Researcher: The binder covers a surface made of a short helix, a strand, the loop beyond it and a stretch near the target's N-terminus.

The target is a DUF952 domain-containing protein from Alphaproteobacteria: MIENTPEFVYRLASAEEWRQAQETGALPRRDIDVKDGYFHLSTREQALKTARLHFAGATDLVALEIPLAAIADKVKFELAPKRGEAFPHYHGDLLSSHVRKAIRLEPNGAAFSFGGDQ

The starting design is a 71-residue minibinder: SEEEEDEEEEEGLSPEERLRRIVRAMRLNKLVILLRLKRRGASREDYERVKRMLEREINEFIREFKQEYLQ

Here is the predicted structure of the unmutated complex.
């Protein structure tokens, strides 16, 4: 069976964080990104689980959709031992111009789903 | 937060599941390497050569892993 290969990776952000990034041109690093030295990104499925685990109840959460090709020069997928999955780690500055679109994550109880486009 | 990357414990993974996860990571990084080559304008010949090399590396890893851990 052929495994699904991602065309896009995602950065979770608040709507306000994304609005500010569009003004400054760059996405901010979180404490974990500074500590590890790279932006933590997700595949589509990983993003939903991360939202459930870390952002439960958030009403202003967006998934910033980034074409993998746009950041390929500085991306590496690395196995996270505790999650048992490879996660995309981006070693450059993450720019608002890298983002193809912001997709609202709609809460449903403790979980989330991708909302309508735009 | 610590949970964005490695919240869940990996305890109890079978060798088969470990293999699948490692191979998935290798295939994702193969994709990244090929995307870089395409963006940098690599010739079709160089692209195909690297693609075949990476495919061989993954297949060799699978064979060796199975031989060592799955009998």
């Amino acid at each position: 069976m052929i495994e699904n290969t991602p065309e896009f990776v995602y950065r979770l952000a608040s709507a306000e964080e994304w609005r500010q990034a569009q003004e400054t041109g760059a996405l901010p690093r979180r404490d974990i990104d500074v500590k590890d030295g790279y932006f933590h990104l997700s595949t589509r499925e990983q993003a939903l689980k991360t939202a459930r685990l870390h952002f439960a109840g958030a009403t202003d959460l967006v998934a910033l959709e980034i074409p993998l090709a746009a950041i390929a020069d500085k991306v590496k997928f690395e196995l996270a031992p505790k999650r048992g999955e490879a996660f995309p780690h981006y070693h450059g500055d993450l720019l608002s111009s890298h983002v193809r679109k912001a997709i609202r994550l709609e809460p449903n109880g403790a979980a989330f789903s991708f909302g309508g486009d735009q | 937060s610590e949970e964005e990357e490695d919240e869940e414990e990996e305890e109890g993974l079978s060798p088969e599941e470990r293999l699948r996860r490692i191979v998935r990571a290798m295939r994702l990084n193969k994709l990244v390497i090929l995307l870089r080559l395409k963006r940098r304008g690599a010739s079709r010949e160089d692209y195909e050569r690297v693609k075949r090399m990476l495919e061989r590396e993954i297949n060799e890893f699978i064979r060796e892993f199975k031989q060592e851990y799955l009998q």

What holds them together?

Modeller: Every structure and outcome here comes from computation, not measurement. The binder's first helix lays Leu28, Leu31, Val32 and Leu35 over a largely nonpolar patch that includes the target's Pro6, Leu68, Val75 and Phe77. Binder residues Arg24, Asn29 and Arg36 hydrogen-bond to the target's backbone, while Arg39 and Arg40 pair with its Asp73. An acidic loop precedes that helix.

Researcher: What happens with p.Asp6His, p.Glu8Lys and p.Asn29His together? In the binder's loop, Asp6 grazes target Arg83 and Glu8 has no lasting contact. Asn29 rests against target Phe77 and bonds to its backbone.

Modeller: Computed binding drops sharply, and the binder cannot be placed reliably. Histidine may be too bulky to reproduce the hydrogen bond of Asn29, though the loop changes could also be responsible.

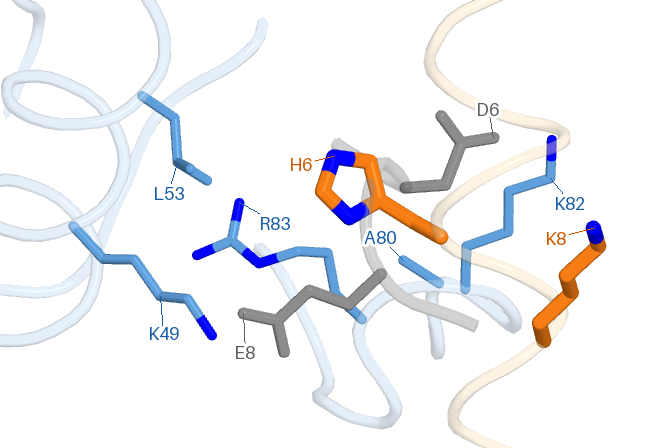
The changes p.Asp6His and p.Glu8Lys, laid onto the earlier pose near target Lys49, Leu53 and Arg83, with old side chains gray, new ones orange and target residues blue. In every panel, a dashed line is a polar contact in that particular model; some don't hold up in repeat predictions, and the text doesn't count them.

Researcher: And p.Glu10Arg? This loop glutamate brushes the target's Pro81, Lys82 and Gly84.

Modeller: The modelled interaction is about as strong as before. Arg10 only skims target Lys82, and binder Arg21 gains a bond to the backbone of target Arg83. Charge alone seems to matter little here, and the starting design remains the parent sequence.

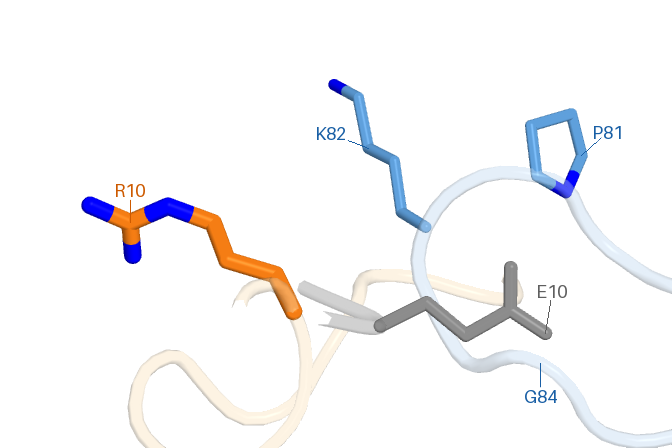
The change p.Glu10Arg beside target Pro81, Lys82 and Gly84.

Researcher: Consider p.Glu4Asn with p.Glu5Pro, both in the loop. Glu4 lightly touches target Ile32 and Arg83, while Glu5 has no regular partner.

Modeller: Computed binding goes down, so neither is kept. The pose shifts: both new residues meet target Ile32, Asn4 makes a backbone bond to target His54, and Pro5 reaches target His40 and Arg83. Meanwhile, binder Leu28 loses target Pro6. The new loop contacts may come at the expense of the helix's fit.

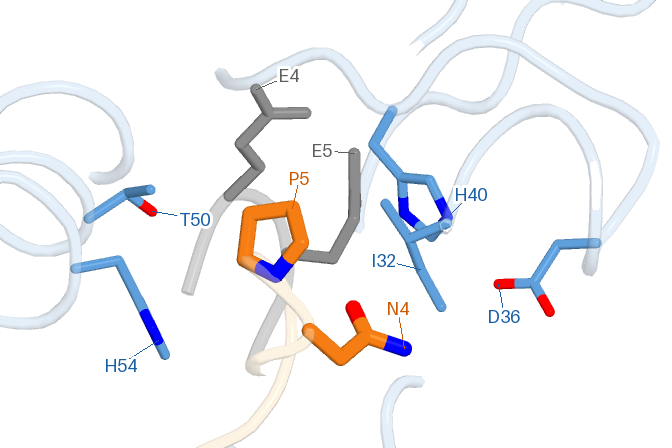
The changes p.Glu5Pro and p.Glu4Asn near target Ile32, His40 and His54, with the old binder laid onto the new pose.

Researcher: What about p.Ala25Met, in the first helix? The alanine sits against target Leu79.

Modeller: The modelled interaction gets much stronger. Met25 keeps that contact and extends to the target's Phe77, Glu78 and Ala86. Its long, flexible, nonpolar side chain probably fills space over the strands that alanine leaves empty. This variant becomes the parent sequence.

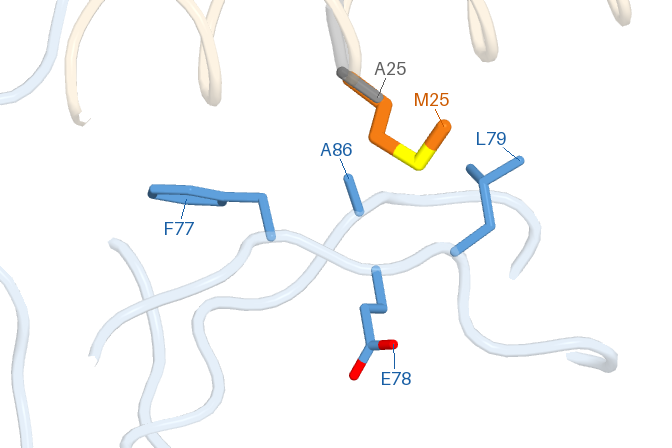
The change p.Ala25Met among target Phe77, Glu78, Leu79 and Ala86.

Researcher: Take p.Glu8Thr, p.Leu31His and p.Arg39Lys. Glu8 is free of the target. On the helix, Leu31 now lies against target Pro6 and Leu68, and Arg39 bonds to the backbone of target Ala70.

Modeller: Computed binding goes up, and all three carry forward. Thr8 finds no stable partner, His31 leans on target Thr5 instead, and Lys39 keeps the backbone bond while adding a salt bridge to target Asp73. That charge pair is a plausible contributor, but no change is isolated.

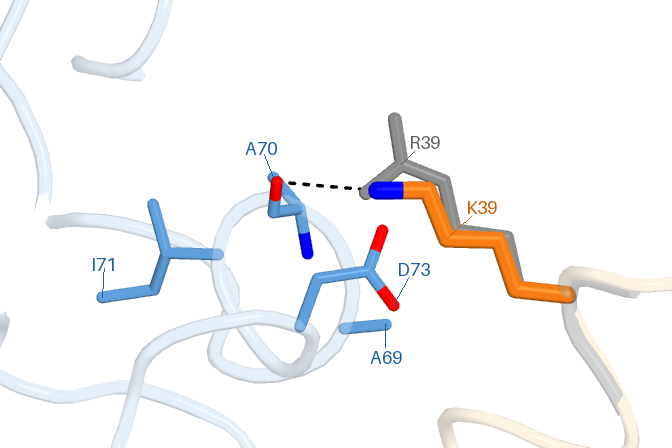
The change p.Arg39Lys near target Ala69, Ala70 and Asp73.

Researcher: How do p.Glu10Phe and p.Arg27Gln fare? Glu10 skirts target Lys82, Arg83 and Gly84. Helical Arg27, initially paired with target Glu3, has no persistent contact in this parent sequence.

Modeller: They strengthen the modelled interaction and join the parent sequence. Phe10 settles against target Leu79 and Pro81, bonding backbone to backbone with the proline. Binder Thr8 bonds likewise to target Gly84, and binder Glu9 meets target Lys82, although binder Arg21 stops resting against Gly84. The ring may anchor the loop on nonpolar surface, as neither glutamate nor arginine does. Gln27 makes no contact, but its share cannot be separated.

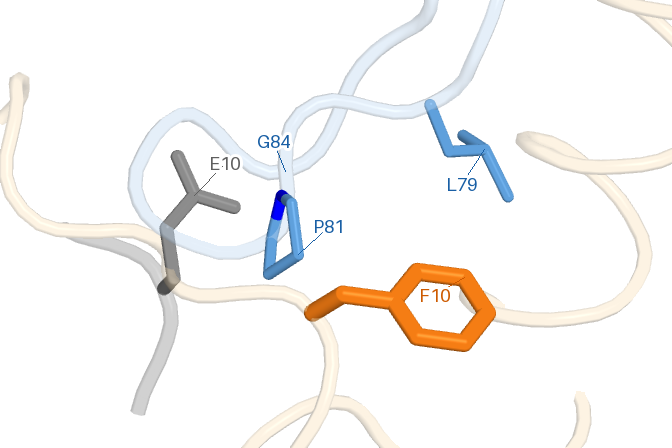
The change p.Glu10Phe near target Leu79, Pro81 and Gly84, with the old binder laid onto the new pose.

Researcher: What does p.Glu7Asn do? That loop glutamate just reaches target Lys49.

Modeller: Computed binding holds steady, and the parent sequence stays. Asn7 has no consistent contact, which suggests that the glancing approach to the lysine is worth little.

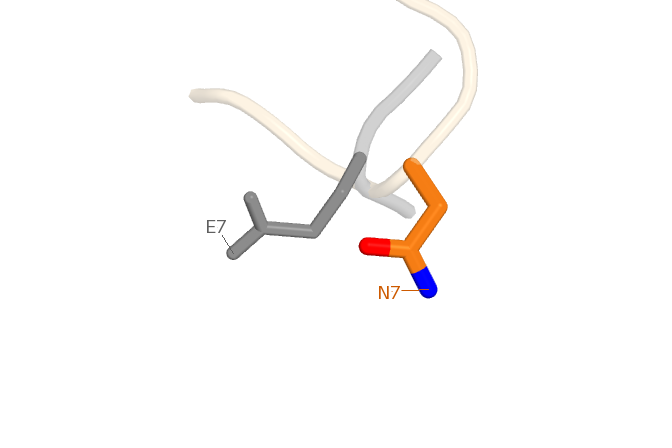
The change p.Glu7Asn, with no target residue near enough to draw.

Researcher: And p.Phe65Tyr, in the second helix, where the phenylalanine does not engage the target?

Modeller: The modelled interaction is essentially unchanged, so phenylalanine stays. Tyr65 also remains off the interface, presumably leaving its hydroxyl nothing on the target to bond with.

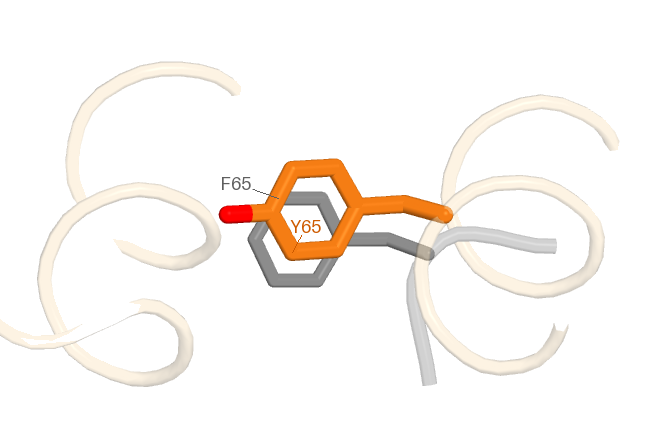
The change p.Phe65Tyr, with no target residue close by.

Researcher: Suppose p.Glu7Asn comes with p.Arg44Glu. Glu7 grazes target Lys49, and Arg44, in the second helix, has no target partner.

Modeller: Computed binding stays level, and neither is adopted. Both new residues lack lasting contacts, so the charge reversal is probably too remote to count.

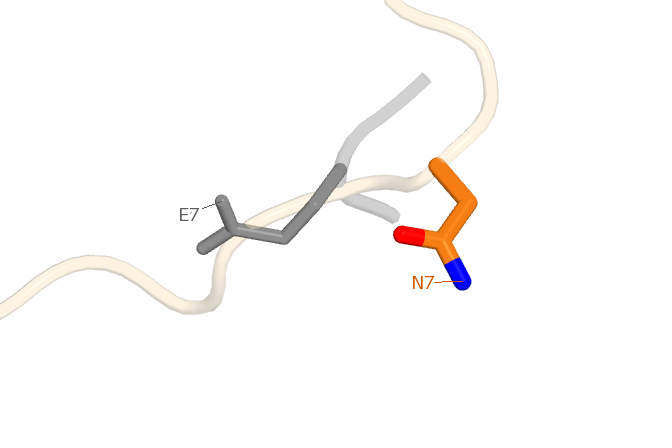
The change p.Glu7Asn, with no target residue within drawing range.

Researcher: What of p.Glu9Pro? The loop's Glu9 lies against target Lys82.

Modeller: It makes no real difference to the modelled interaction and is set aside. Pro9 brushes target Pro81, Lys82 and Gly84. Binder Phe10 no longer rests on Pro81, while binder Glu7 gains target Arg83. These small rearrangements may cancel out.

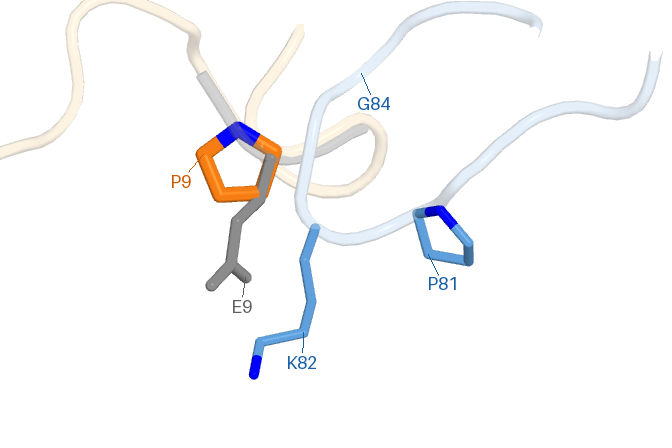
The change p.Glu9Pro beside target Pro81, Lys82 and Gly84.

Researcher: Now combine p.Glu7Asn, p.Glu9Pro and p.Leu37Val. The glutamates meet target Lys49 faintly and Lys82 more closely, respectively. Leu37, in the first helix, is clear of the target.

Modeller: Again computed binding is about the same, and the parent sequence stands. Asn7 and Pro9 merely skim the target's loop around Lys82, and Val37 makes no contact. Neither glutamate appears essential.

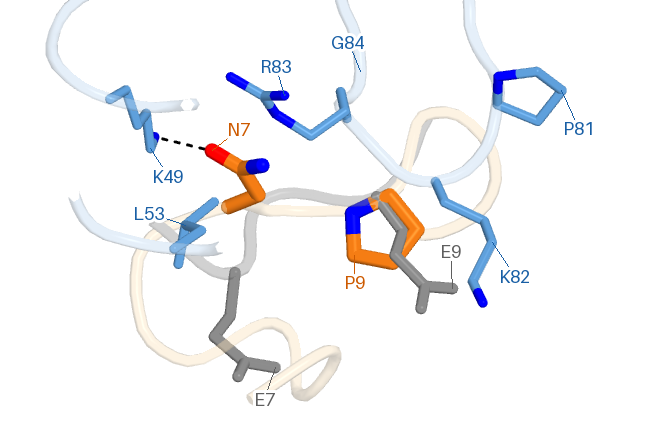
The changes p.Glu9Pro and p.Glu7Asn near target Lys49, Leu53 and the Pro81 to Gly84 loop.

Researcher: How about p.Asp6Glu? The loop aspartate now has slight contact with target Lys49 and Leu53.

Modeller: The modelled interaction is comparable, so the change is not kept. Glu6 has no stable partner, and binder Thr8 loses its backbone bond to target Gly84, which therefore looks dispensable.

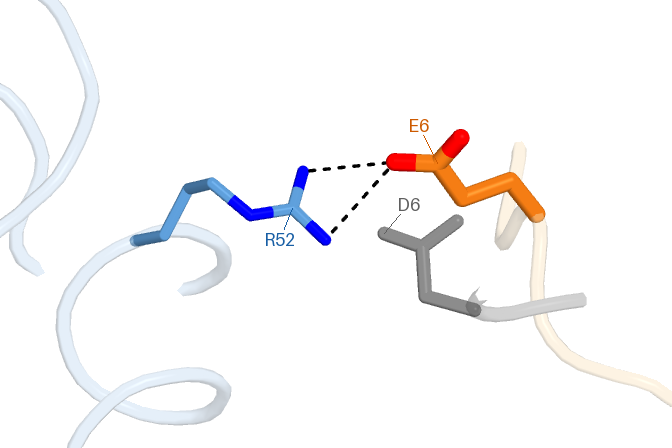
The change p.Asp6Glu near target Arg52, with the old binder laid onto the new pose.

Researcher: Then p.Glu2Gly, p.Glu9Pro and p.Gln67Arg? Of the old residues, only Glu9 touches the target, at Lys82. Glu2 is in the loop and Gln67 in the second helix.

Modeller: Computed binding hardly moves, leaving the parent sequence in place. Gly2 and Arg67 stay off the interface, and Pro9 grazes target Pro81, Lys82 and Gly84. The bond from binder Thr8 to Gly84 disappears again, at no evident cost.

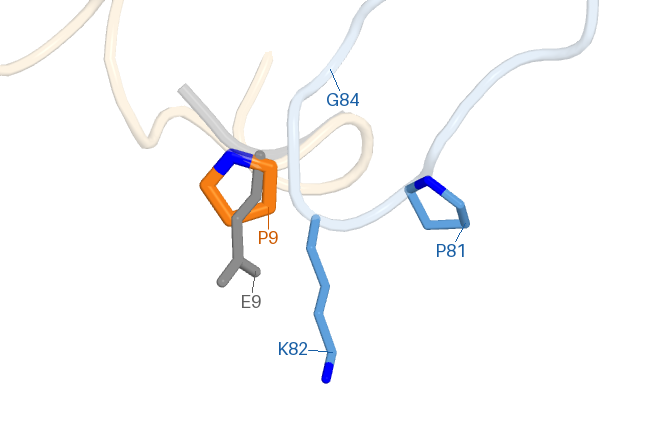
The change p.Glu9Pro next to target Pro81, Lys82 and Gly84.

Researcher: What does p.Glu5Pro do alone? Glu5 still has no regular target contact.

Modeller: It leaves the modelled interaction much as it is and is not retained. Pro5 finds no partner either. The earlier decline may thus reflect p.Glu4Asn or the pairing, though the parent sequence differs now.

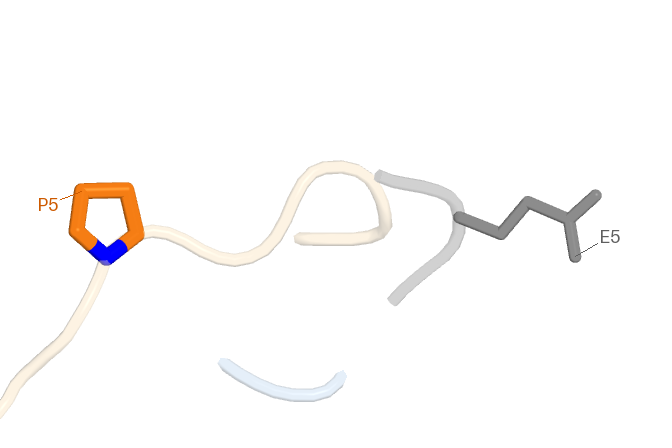
The change p.Glu5Pro, with the old binder laid onto the new pose and no target residue near enough to draw.

Researcher: Consider p.Glu3Ile, p.Glu9Ile and p.Leu35Phe. In the loop, Glu3 is now unengaged and Glu9 rests on target Lys82. Helical Leu35 covers target Leu68, Ala69 and Ala72.

Modeller: The modelled interaction gets weaker, so the parent sequence stays. The pose shifts, and Phe35 keeps the alanines but loses Leu68. Ile3 touches nothing consistently. Ile9 spreads along target Lys82 to Gly84 and bonds to the backbone of Pro81, while binder Thr8 trades its Gly84 bond for contact with Pro81 and Lys82. A rigid ring may fit the helical patch less well than leucine, but the isoleucines could contribute.

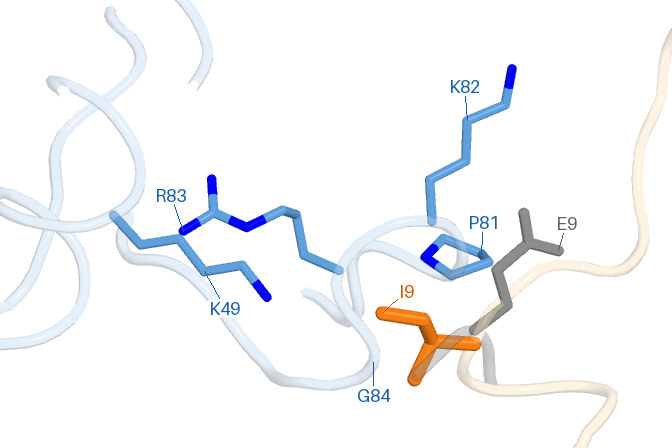
The change p.Glu9Ile near target Lys49 and the Pro81 to Gly84 loop.

Researcher: And p.Glu3Lys with p.Gln27His? Neither the loop glutamate nor the helical glutamine has a steady target partner.

Modeller: Computed binding is similar, and neither is taken up. Lys3 stays free, and His27 just brushes target Ile2. Binder Thr8 swaps its bond to target Gly84 for contact with Pro81, and binder Glu9 gains target Pro81 and Arg83. The loop apparently has several nearly equivalent arrangements.

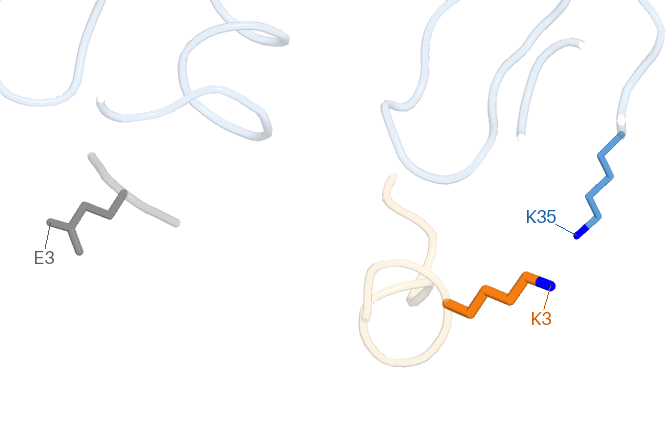
The change p.Glu3Lys near target Lys35, with the old binder laid onto the new pose.

Researcher: Which design comes out best overall?

Modeller: The one carrying p.Glu8Thr, p.Glu10Phe, p.Ala25Met, p.Arg27Gln, p.Leu31His and p.Arg39Lys. Its computed binding is far above that of the start, and its interface is predicted with confidence.

Its sequence is: SEEEEDETEFEGLSPEERLRRIVRMMQLNKHVILLRLKKRGASREDYERVKRMLEREINEFIREFKQEYLQ

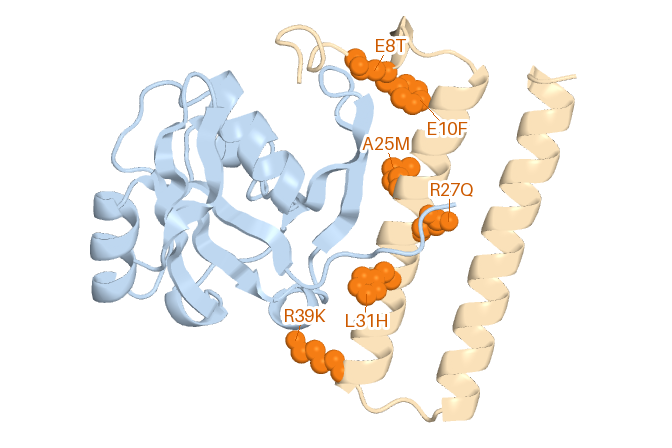
The final complex, with the target pale blue, the binder pale orange and side chains that differ from the start as orange spheres.

Researcher: So what does this target want from a binder?

Modeller: The predictions favor a helix with nonpolar Leu28, Val32 and Leu35 covering the target's Pro6, Leu68, Ala72, Val75 and Phe77. The clearest gain is a long nonpolar side chain at binder position 25, reaching target Phe77, Leu79 and Ala86. Around these, binder Arg21, Arg24, Asn29 and Arg36 supply hydrogen bonds to the target's backbone.

The predictions also favor an aromatic ring at binder position 10 against target Leu79 and Pro81, and lysine at 39 beside target Asp73, with histidine accommodated at 31, although each arrives with other changes.

They suggest caution with histidine at 29, phenylalanine at 35 and loop changes that accompany a shifted pose, all seen only in combinations. Changes to the second helix, or ones that merely reshuffle light loop contacts, offer little predicted benefit.